An arginine on a loop beside a mostly greasy helical surface is the most distinctive residue of this site. The target is a phage gp6-like head-tail connector protein from Hyphomicrobiales, and the binder is a nanobody. All structures and binding outcomes here are computed, and none is measured in an assay.

Target: MALVTVDQVNLALRLELVDADERIPDIELKISQAEDAVIDYLKKPDHGWDQTTVPGRVSAAILLVIQSLLDVADTGGLLPGLGSGDPKNPVVALLYRLRDPAIA

Starting nanobody: QVQLQESGGGLVQAGGSLRLSCAASGSGFFIYEMGWYRQAPGKEREFVATILFLGRTAYADSVKGRFTISRDNAKNTVYLQMNSLKPEDTAVYYCAVFAINLDSGFSLYDYWGQGTQVTVSS

Structure prediction before any mutation:
């Protein structure tokens, strides 16, 4: 079910988690939120992916959404602008090849 | 494959400034982190500064307040503005980038430049 793990998030975002870190439940919630948002953007509720089959561009997009949810310094946020298809949104840039080309 | 092109090193007097640049090129990767490390003769390589894609930064204590890292995501280029340079900043500075392969599962890769010499004379 999960496409991205806490360990992957920890490493990529330099979180320096310890065993049984009290931040882990919040990170897991944000992983779930980010995965749902990205999959909804792609319109692929039946994608069939797991951690080994998920395209790298999908996992990169999920990572960026997680960083946005964790870092209050993120300007403009990535989720509110996602539906607009703004090519300057890095999630849109990563994922546009996986959407129907007729959607601008 | 990511290729790195570093520039901006050189010789400068103490109290002076330099700006390092590192441009990353290549396809098939998403570069989530870019940074700088340095190695002085006879010492181990040490962390200097890093910046994540959305702008989160970290600095070594020895450079805080004097060095500023920034990146231009459209150009995949990282910069290190080095002010108030001291002789102890003399080292080879290495650009490092950390990337995810776009076409496989989550896999973290690191790429390193060949290094640029910074020499600060007293």
């Amino acid at each position: 079910m999960a496409l991205v793990t806490v360990d992957q998030v920890n490493l990529a975002l330099r979180l320096e988690l310890v065993d049984a870190d009290e931040r882990i439940p919040d990170i897991e919630l944000k992983i779930s939120q980010a995965e749902d948002a990205v999959i909804d953007y792609l319109k692929k509720p039946d994608h069939g992916w797991d951690q080994t089959t998920v395209p790298g561009r999908v996992s990169a997009a999920i990572l960026l959404v997680i960083q946005s949810l964790l870092d209050v310094a993120d300007t403009g946020g990535l989720l509110p602008g996602l539906g607009s298809g703004d090519p300057k949104n890095p999630v849109v840039a990563l994922l546009y090849r996986l959407r129907d080309p007729a959607i601008a | 494959q990511v290729q790195l092109q570093e520039s901006g090193g050189g010789l400068v007097q103490a109290g002076g400034s330099l700006r390092l640049s590192c441009a990353a090129s290549g396809s098939g990767f998403f570069i989530y982190e870019m940074g700088w490390y340095r190695q002085a003769p006879g010492k181990e390589r040490e962390f200097v500064a890093t910046i994540l894609f959305l702008g989160r930064t970290a600095y070594a204590d020895s450079v805080k307040g004097r060095f500023t890292i920034s990146r231009d995501n459209a150009k995949n280029t990282v910069y290190l503005q080095m002010n108030s340079l001291k002789p102890e900043d003399t080292a080879v500075y290495y650009c490092a980038v950390f990337a995810i392969n776009l076409d496989s599962g989550f896999s973290l890769y690191d790429y390193w430049g060949q290094g640029t010499q910074v020499t600060v004379s007293s």

Numbering is sequential along each chain, with no antibody scheme applied. Changes are always in the binder, and the residues they touch belong to the target. Each mutant is built on the baseline, the best design so far.

## Positions 102 and 105

The first mutant changes L to T at position 102 and G to Q at position 105, both in CDR3. L102 packs against target R57 and makes backbone hydrogen bonds with G56 and R57, while G105 grazes T52 and V54. Against the baseline, the mutant loses on predicted affinity. No reliable pose emerges, though either change could plausibly distort the loop.

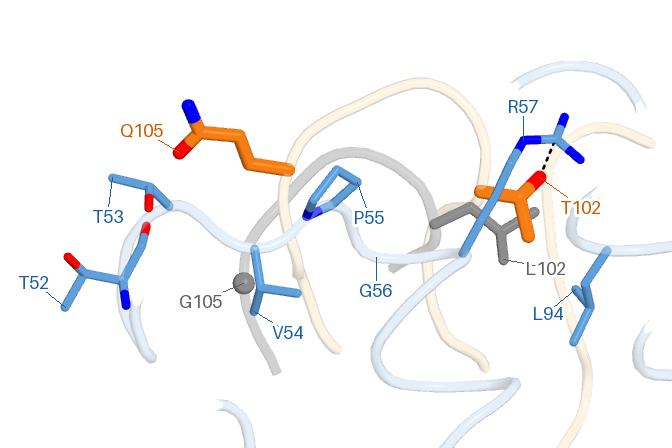
L to T at 102 and G to Q at 105 near target T52, V54, G56 and R57, with old side chains gray, new ones orange and target residues blue. The close-ups each come from a single predicted structure, whose polar contacts are dashed; the description keeps to bonds found in a majority of the models.

## Positions 54 and 102

L to H at position 54 accompanies L to T at position 102. L54, in CDR2, rests on target L64, Q67 and S68, and L102 on R57. Predicted binding deteriorates sharply. The pose is uncertain, but both replacements are more polar, which may cost hydrophobic packing.

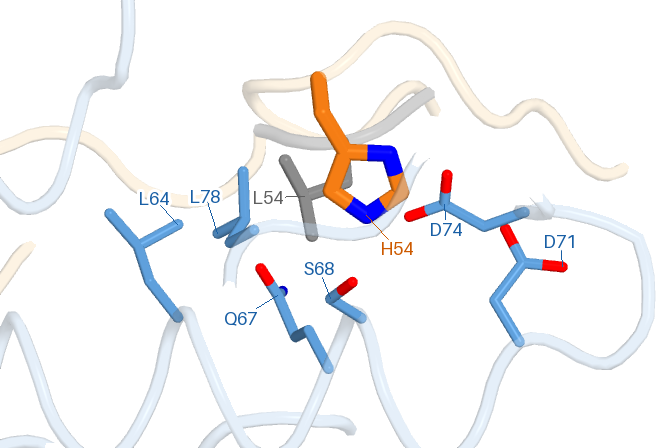
L to H at 54, near target L64, Q67 and S68.

## Positions 54 and 106

Next come L to R at position 54 and F to Y at position 106. L54 covers the target's L64 patch, and F106 lies against Q8, S59 and L63. The pair probably impairs recognition severely. The model cannot place this mutant; burying a charge or a hydroxyl could be the trouble.

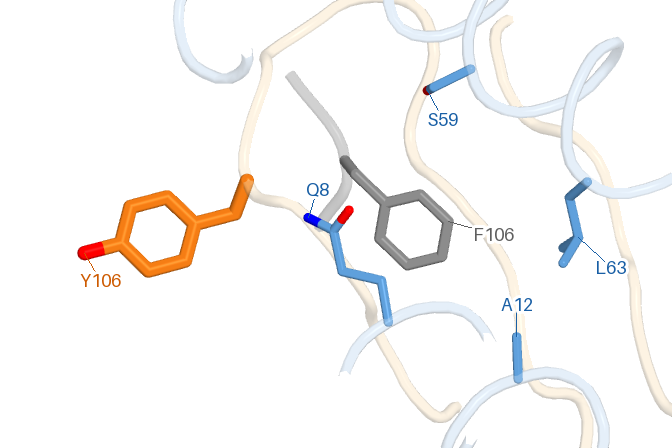
F to Y at 106, laid onto the earlier pose, near target Q8, S59 and L63.

## Positions 54 and 108

This mutant changes L to Y at position 54, facing target L64, Q67 and S68, and L to I at position 108, facing L11 and A12. Computed binding is much weaker. Without a trustworthy pose I can only suspect tyrosine's bulk, isoleucine being the milder change.

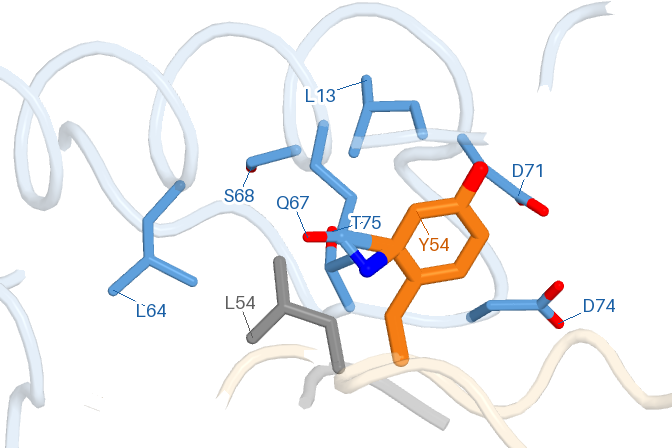
L to Y at 54, near target L64, Q67 and S68.

## Positions 54 and 102 revisited

L to M at position 54 joins L to H at position 102, replacing the leucines on target L64 and R57, respectively. This is expected to weaken binding greatly, and no dependable pose results. Methionine keeps the greasy character, so either shape matters at 54 or the histidine is responsible.

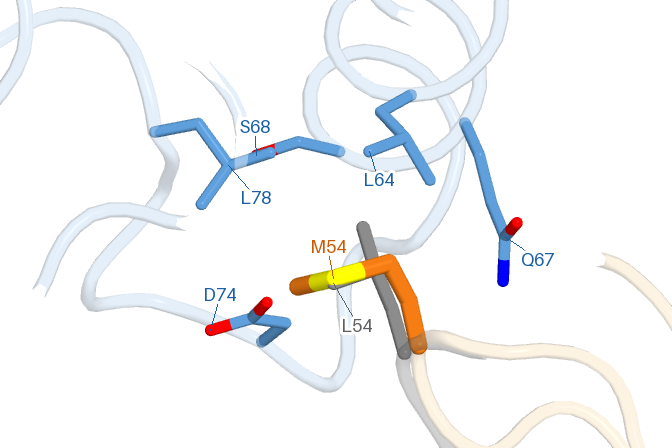
L to M at 54, near target L64, Q67 and S68.

## Positions 53 and 103

F to S at position 53 removes a ring from target L64 and P90, and D to V at position 103 removes a salt bridge partner of R57. So changed, the binder is predicted to bind far less strongly. Its placement is unresolved, but serine could hardly cover the same nonpolar surface.

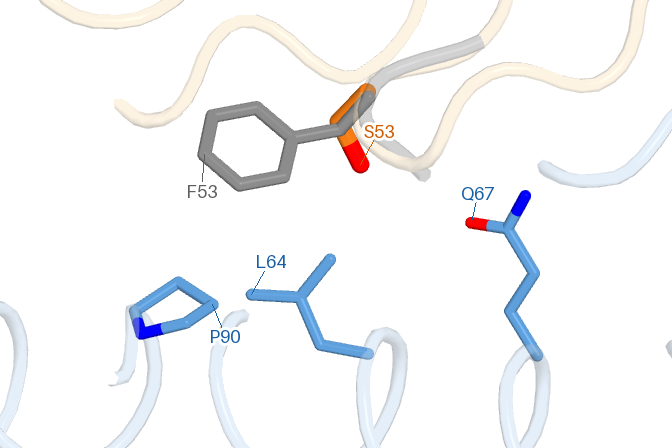
F to S at 53, laid onto the earlier pose, near target L64 and P90.

## Positions 32 and 98

Here the changes are Y to M at position 32, in CDR1, and F to N at position 98, in CDR3. Y32 touches target A12, and F98 has no steady partner. The mutant wins on predicted affinity and becomes the baseline.

M32 reaches target L13, L64 and Q67, while N98 brushes R14. Binder R56 adds packing on D71, and binder T50 leaves R14. Flexible methionine may fit between the leucines better than a rigid ring, though the asparagine could also contribute.

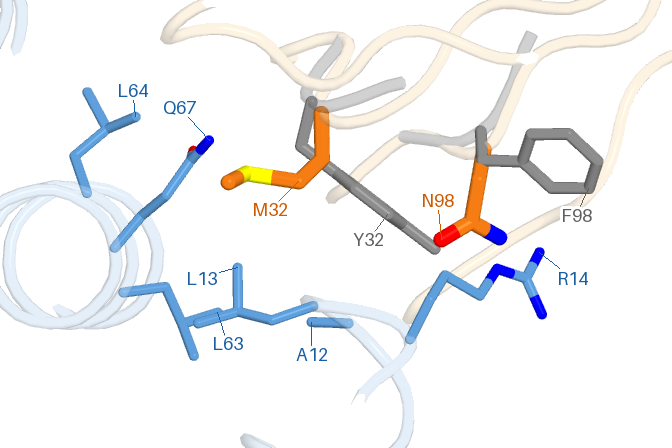
Y to M at 32 and F to N at 98, near target L13, R14, L64 and Q67.

## Positions 52 and 102

L to T at position 52 comes with L to F at position 102. L52 sits on target L13 and Q67, and L102 now touches L94 as well as R57. Predicted binding falls steeply, with no convincing pose. Threonine may be too short, or phenylalanine too large.

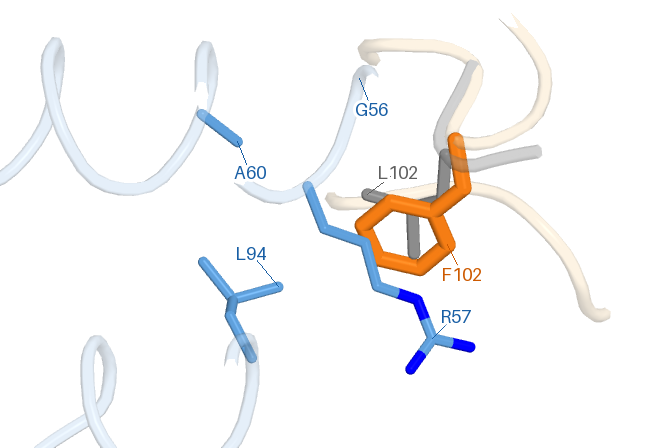
L to F at 102, near target G56, R57 and L94.

## Positions 56 and 106

The changes are R to W at position 56 and F to M at position 106. Binder R56 hydrogen-bonds to the target's L13 backbone and forms a salt bridge with D71; F106 lies on Q8, S59 and L63. Recognition is probably badly impaired.

M106 keeps those partners, whereas W56 only skims R14 and Q67. Losing the arginine's polar anchors seems the likelier cause.

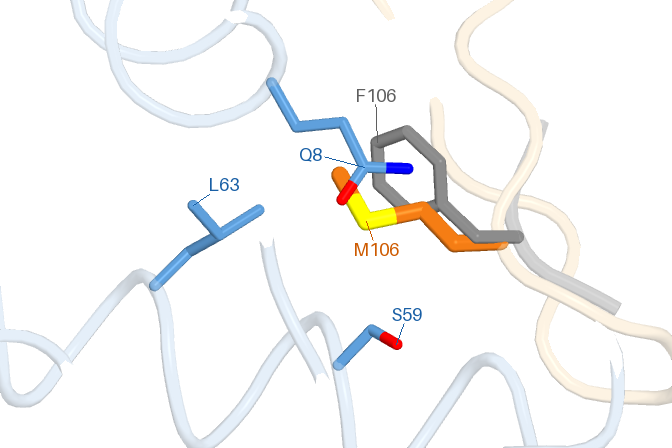
F to M at 106, near target Q8, S59 and L63.

## Positions 33 and 53

E to D at position 33 shortens the acid paired with target R14, and F to S at position 53 takes the ring off L64 and P90. The computation gives much weaker binding and no settled pose. Both mutants with serine at 53 fare badly, which suggests the ring matters, though neither isolates it.

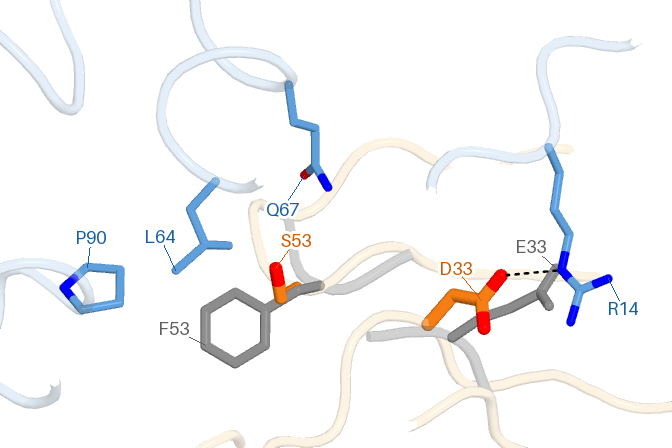
E to D at 33 and F to S at 53, near target R14, L64 and P90.

## Positions 54 and 108 revisited

L to T at position 54 is paired with L to I at position 108. In this baseline, L54 touches target Q67 and S68, and L108 touches L11 and A12. The changes are expected to weaken binding drastically. The pose is again uncertain; small, polar threonine may fill leucine's space poorly.

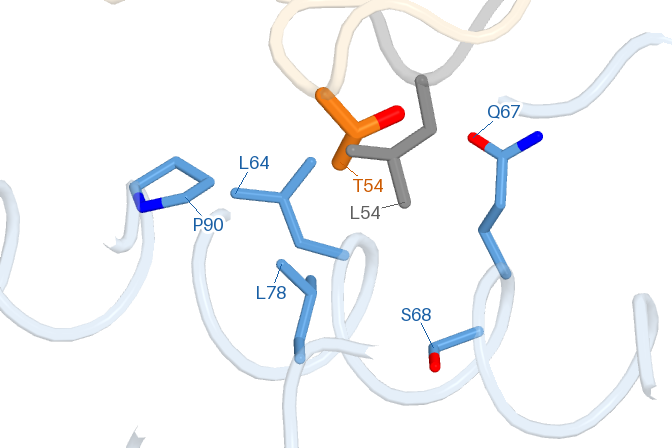
L to T at 54, near target L64, Q67 and S68.

## Positions 33 and 105

This mutant changes E to V at position 33 and G to P at position 105. E33 forms a salt bridge with target R14, and G105 lightly touches T52, V54 and G56. It is predicted to bind more strongly and takes over as the baseline.

V33 still packs on R14, without the charge pairing. P105 remains peripheral, but binder F106 gains a backbone hydrogen bond to target V54, I100 reaches G56, and M32 trades Q67 for L63. Proline may stiffen CDR3 in a useful shape, although the valine's share is unknown.

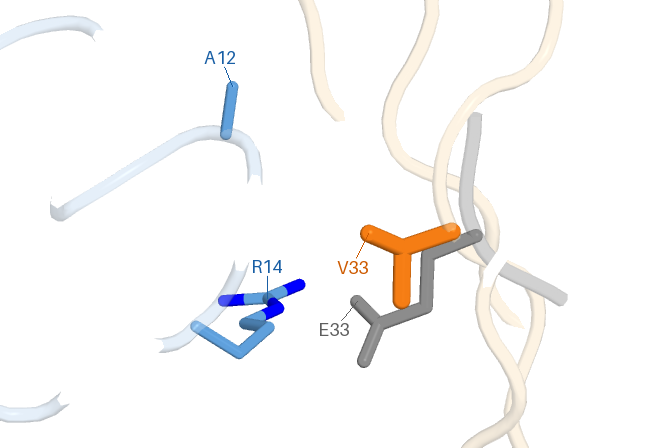
E to V at 33, near target A12 and R14.

## Positions 100 and 108

I to L at position 100 and L to I at position 108 swap isomers. I100 rests on target G56 and A60, and L108 on A12. The mutant roughly ties on predicted affinity, so the baseline stays.

L100 contacts A60 and L63, and I108 contacts L11 and A12. Binder N98 and P105 gain interactions while D103 and F106 lose some, perhaps cancelling out. This tolerance for I108 points toward position 54 in the earlier mutants that changed both.

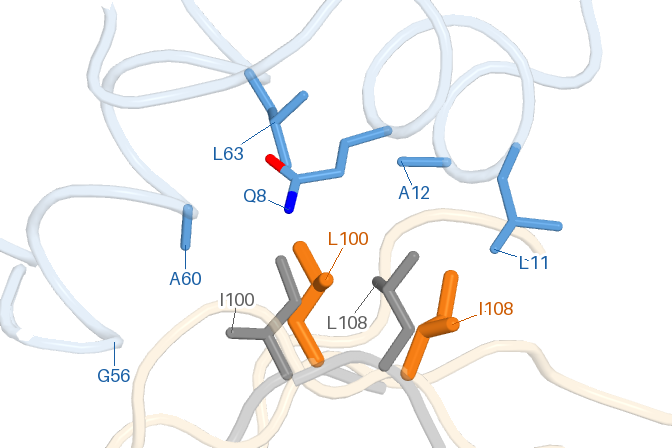
I to L at 100 and L to I at 108, near target L11, A12, A60 and L63.

## Positions 98 and 104

Now come N to D at position 98 and S to Y at position 104. N98 grazes target A12 and R14, and S104 hydrogen-bonds to G56 through its backbone. Predicted binding improves, and both changes enter the baseline.

D98 forms a salt bridge with R14, supplying the charge partner lost at 33. Y104 keeps only the backbone bond, so the aspartate is the more plausible contributor. Binder L102 regains its bond to G56, while F106 loses its bond to V54.

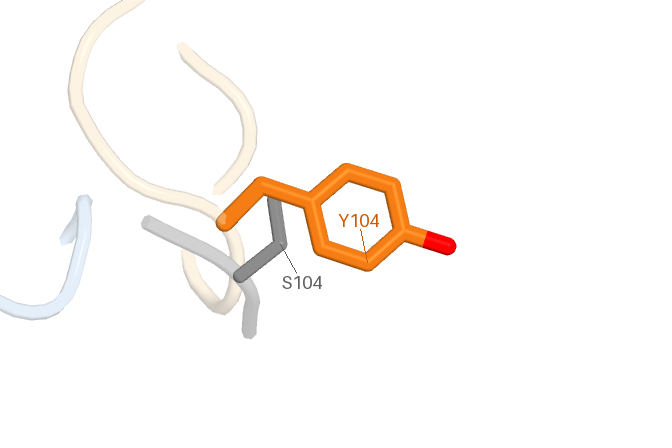
S to Y at 104, with no target residue close enough to draw.

## Positions 33 and 102

V to E at position 33 restores the original acid where valine packs on target R14, and L to Y at position 102 enlarges the residue on R57. These probably impair recognition greatly.

E33 bridges to R14 again, and Y102 keeps the backbone bonds and reaches L94. However, binder D103 loses its salt bridge and M32 leaves L63. E33 may repel the binder's own D98, or the ring may displace the loop.

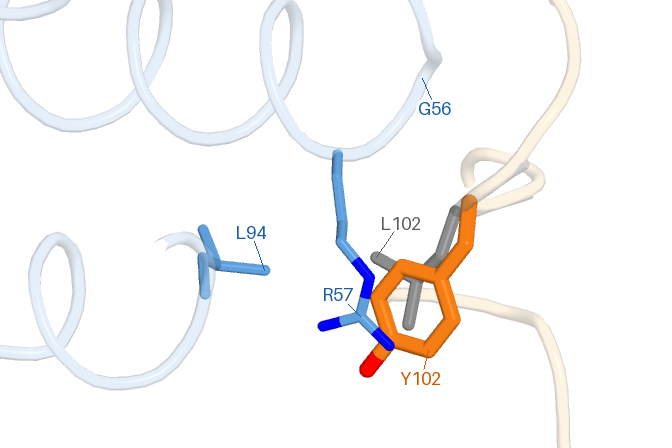
L to Y at 102, near target G56, R57 and L94.

## Positions 103 and 104

D to S at position 103 removes the acid paired with target R57, and Y to S at position 104 reverts a residue whose backbone bonds to G56. Computed binding is essentially unaltered, and the baseline is kept.

S103 merely brushes G56, while S104 preserves the backbone bond. Apparently neither that salt bridge nor the tyrosine ring is essential.

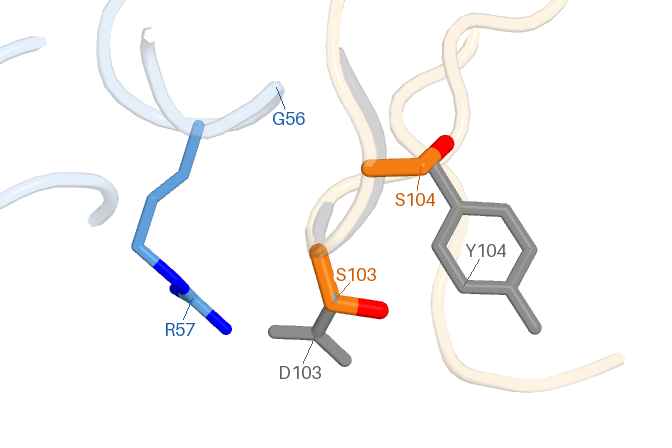
D to S at 103 and Y to S at 104, near target G56 and R57.

## Positions 32 and 105

M to Y at position 32 and P to G at position 105 restore starting residues. M32 packs against target L63 and L64, and P105 against T52 and T53. The reversion is expected to weaken binding markedly.

Y32 keeps both leucine contacts, adds L13, and hydrogen-bonds to Q67 and the L63 backbone, so its contacts don't explain the loss. G105 only skims the target, and a floppier CDR3 may be responsible.

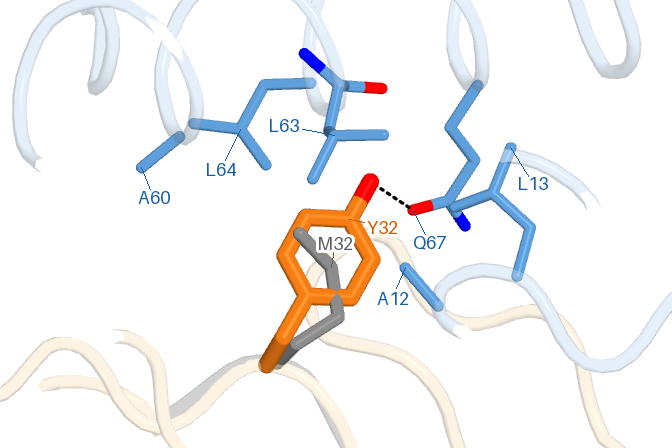
M to Y at 32, near target L13, L63, L64 and Q67.

## What this target wants

The best design carries M32, V33, D98, Y104 and P105. It has a confidently modelled interface and is predicted to bind far better than the start.

Final nanobody: QVQLQESGGGLVQAGGSLRLSCAASGSGFFIMVMGWYRQAPGKEREFVATILFLGRTAYADSVKGRFTISRDNAKNTVYLQMNSLKPEDTAVYYCAVDAINLDYPFSLYDYWGQGTQVTVSS

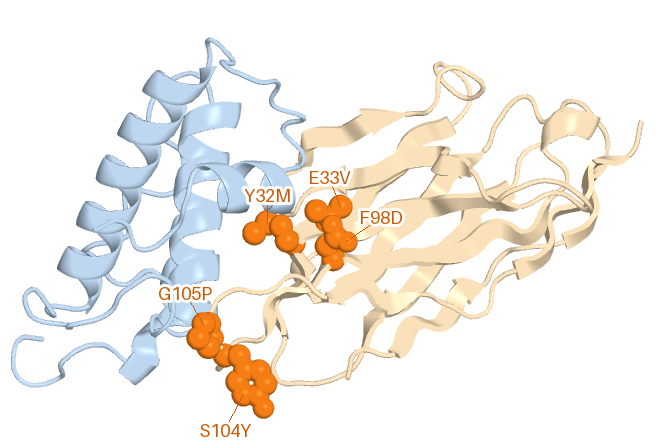
The final complex, with the target pale blue, the binder pale orange and changed side chains as orange spheres.

The predictions favor hydrophobic cover for the target's helices: binder F30 (never varied), M32, F53 and L54 around L64, L52 on L13, F106 on L63, and leucine or isoleucine at 100 and 108. They favor binder R56 opposite target D71, and aspartate at 98 with valine at 33 facing R14. Along target T52 to R57, they prefer L102, intact backbone hydrogen bonds and proline at 105, while 103 and 104 accept serine.

They discourage replacing leucine at 54 or 102, shrinking 52 or 53, losing the arginine at 56, and perhaps crowding R14 with a second acid. Since every mutant pairs its changes, these preferences for individual positions remain inferences.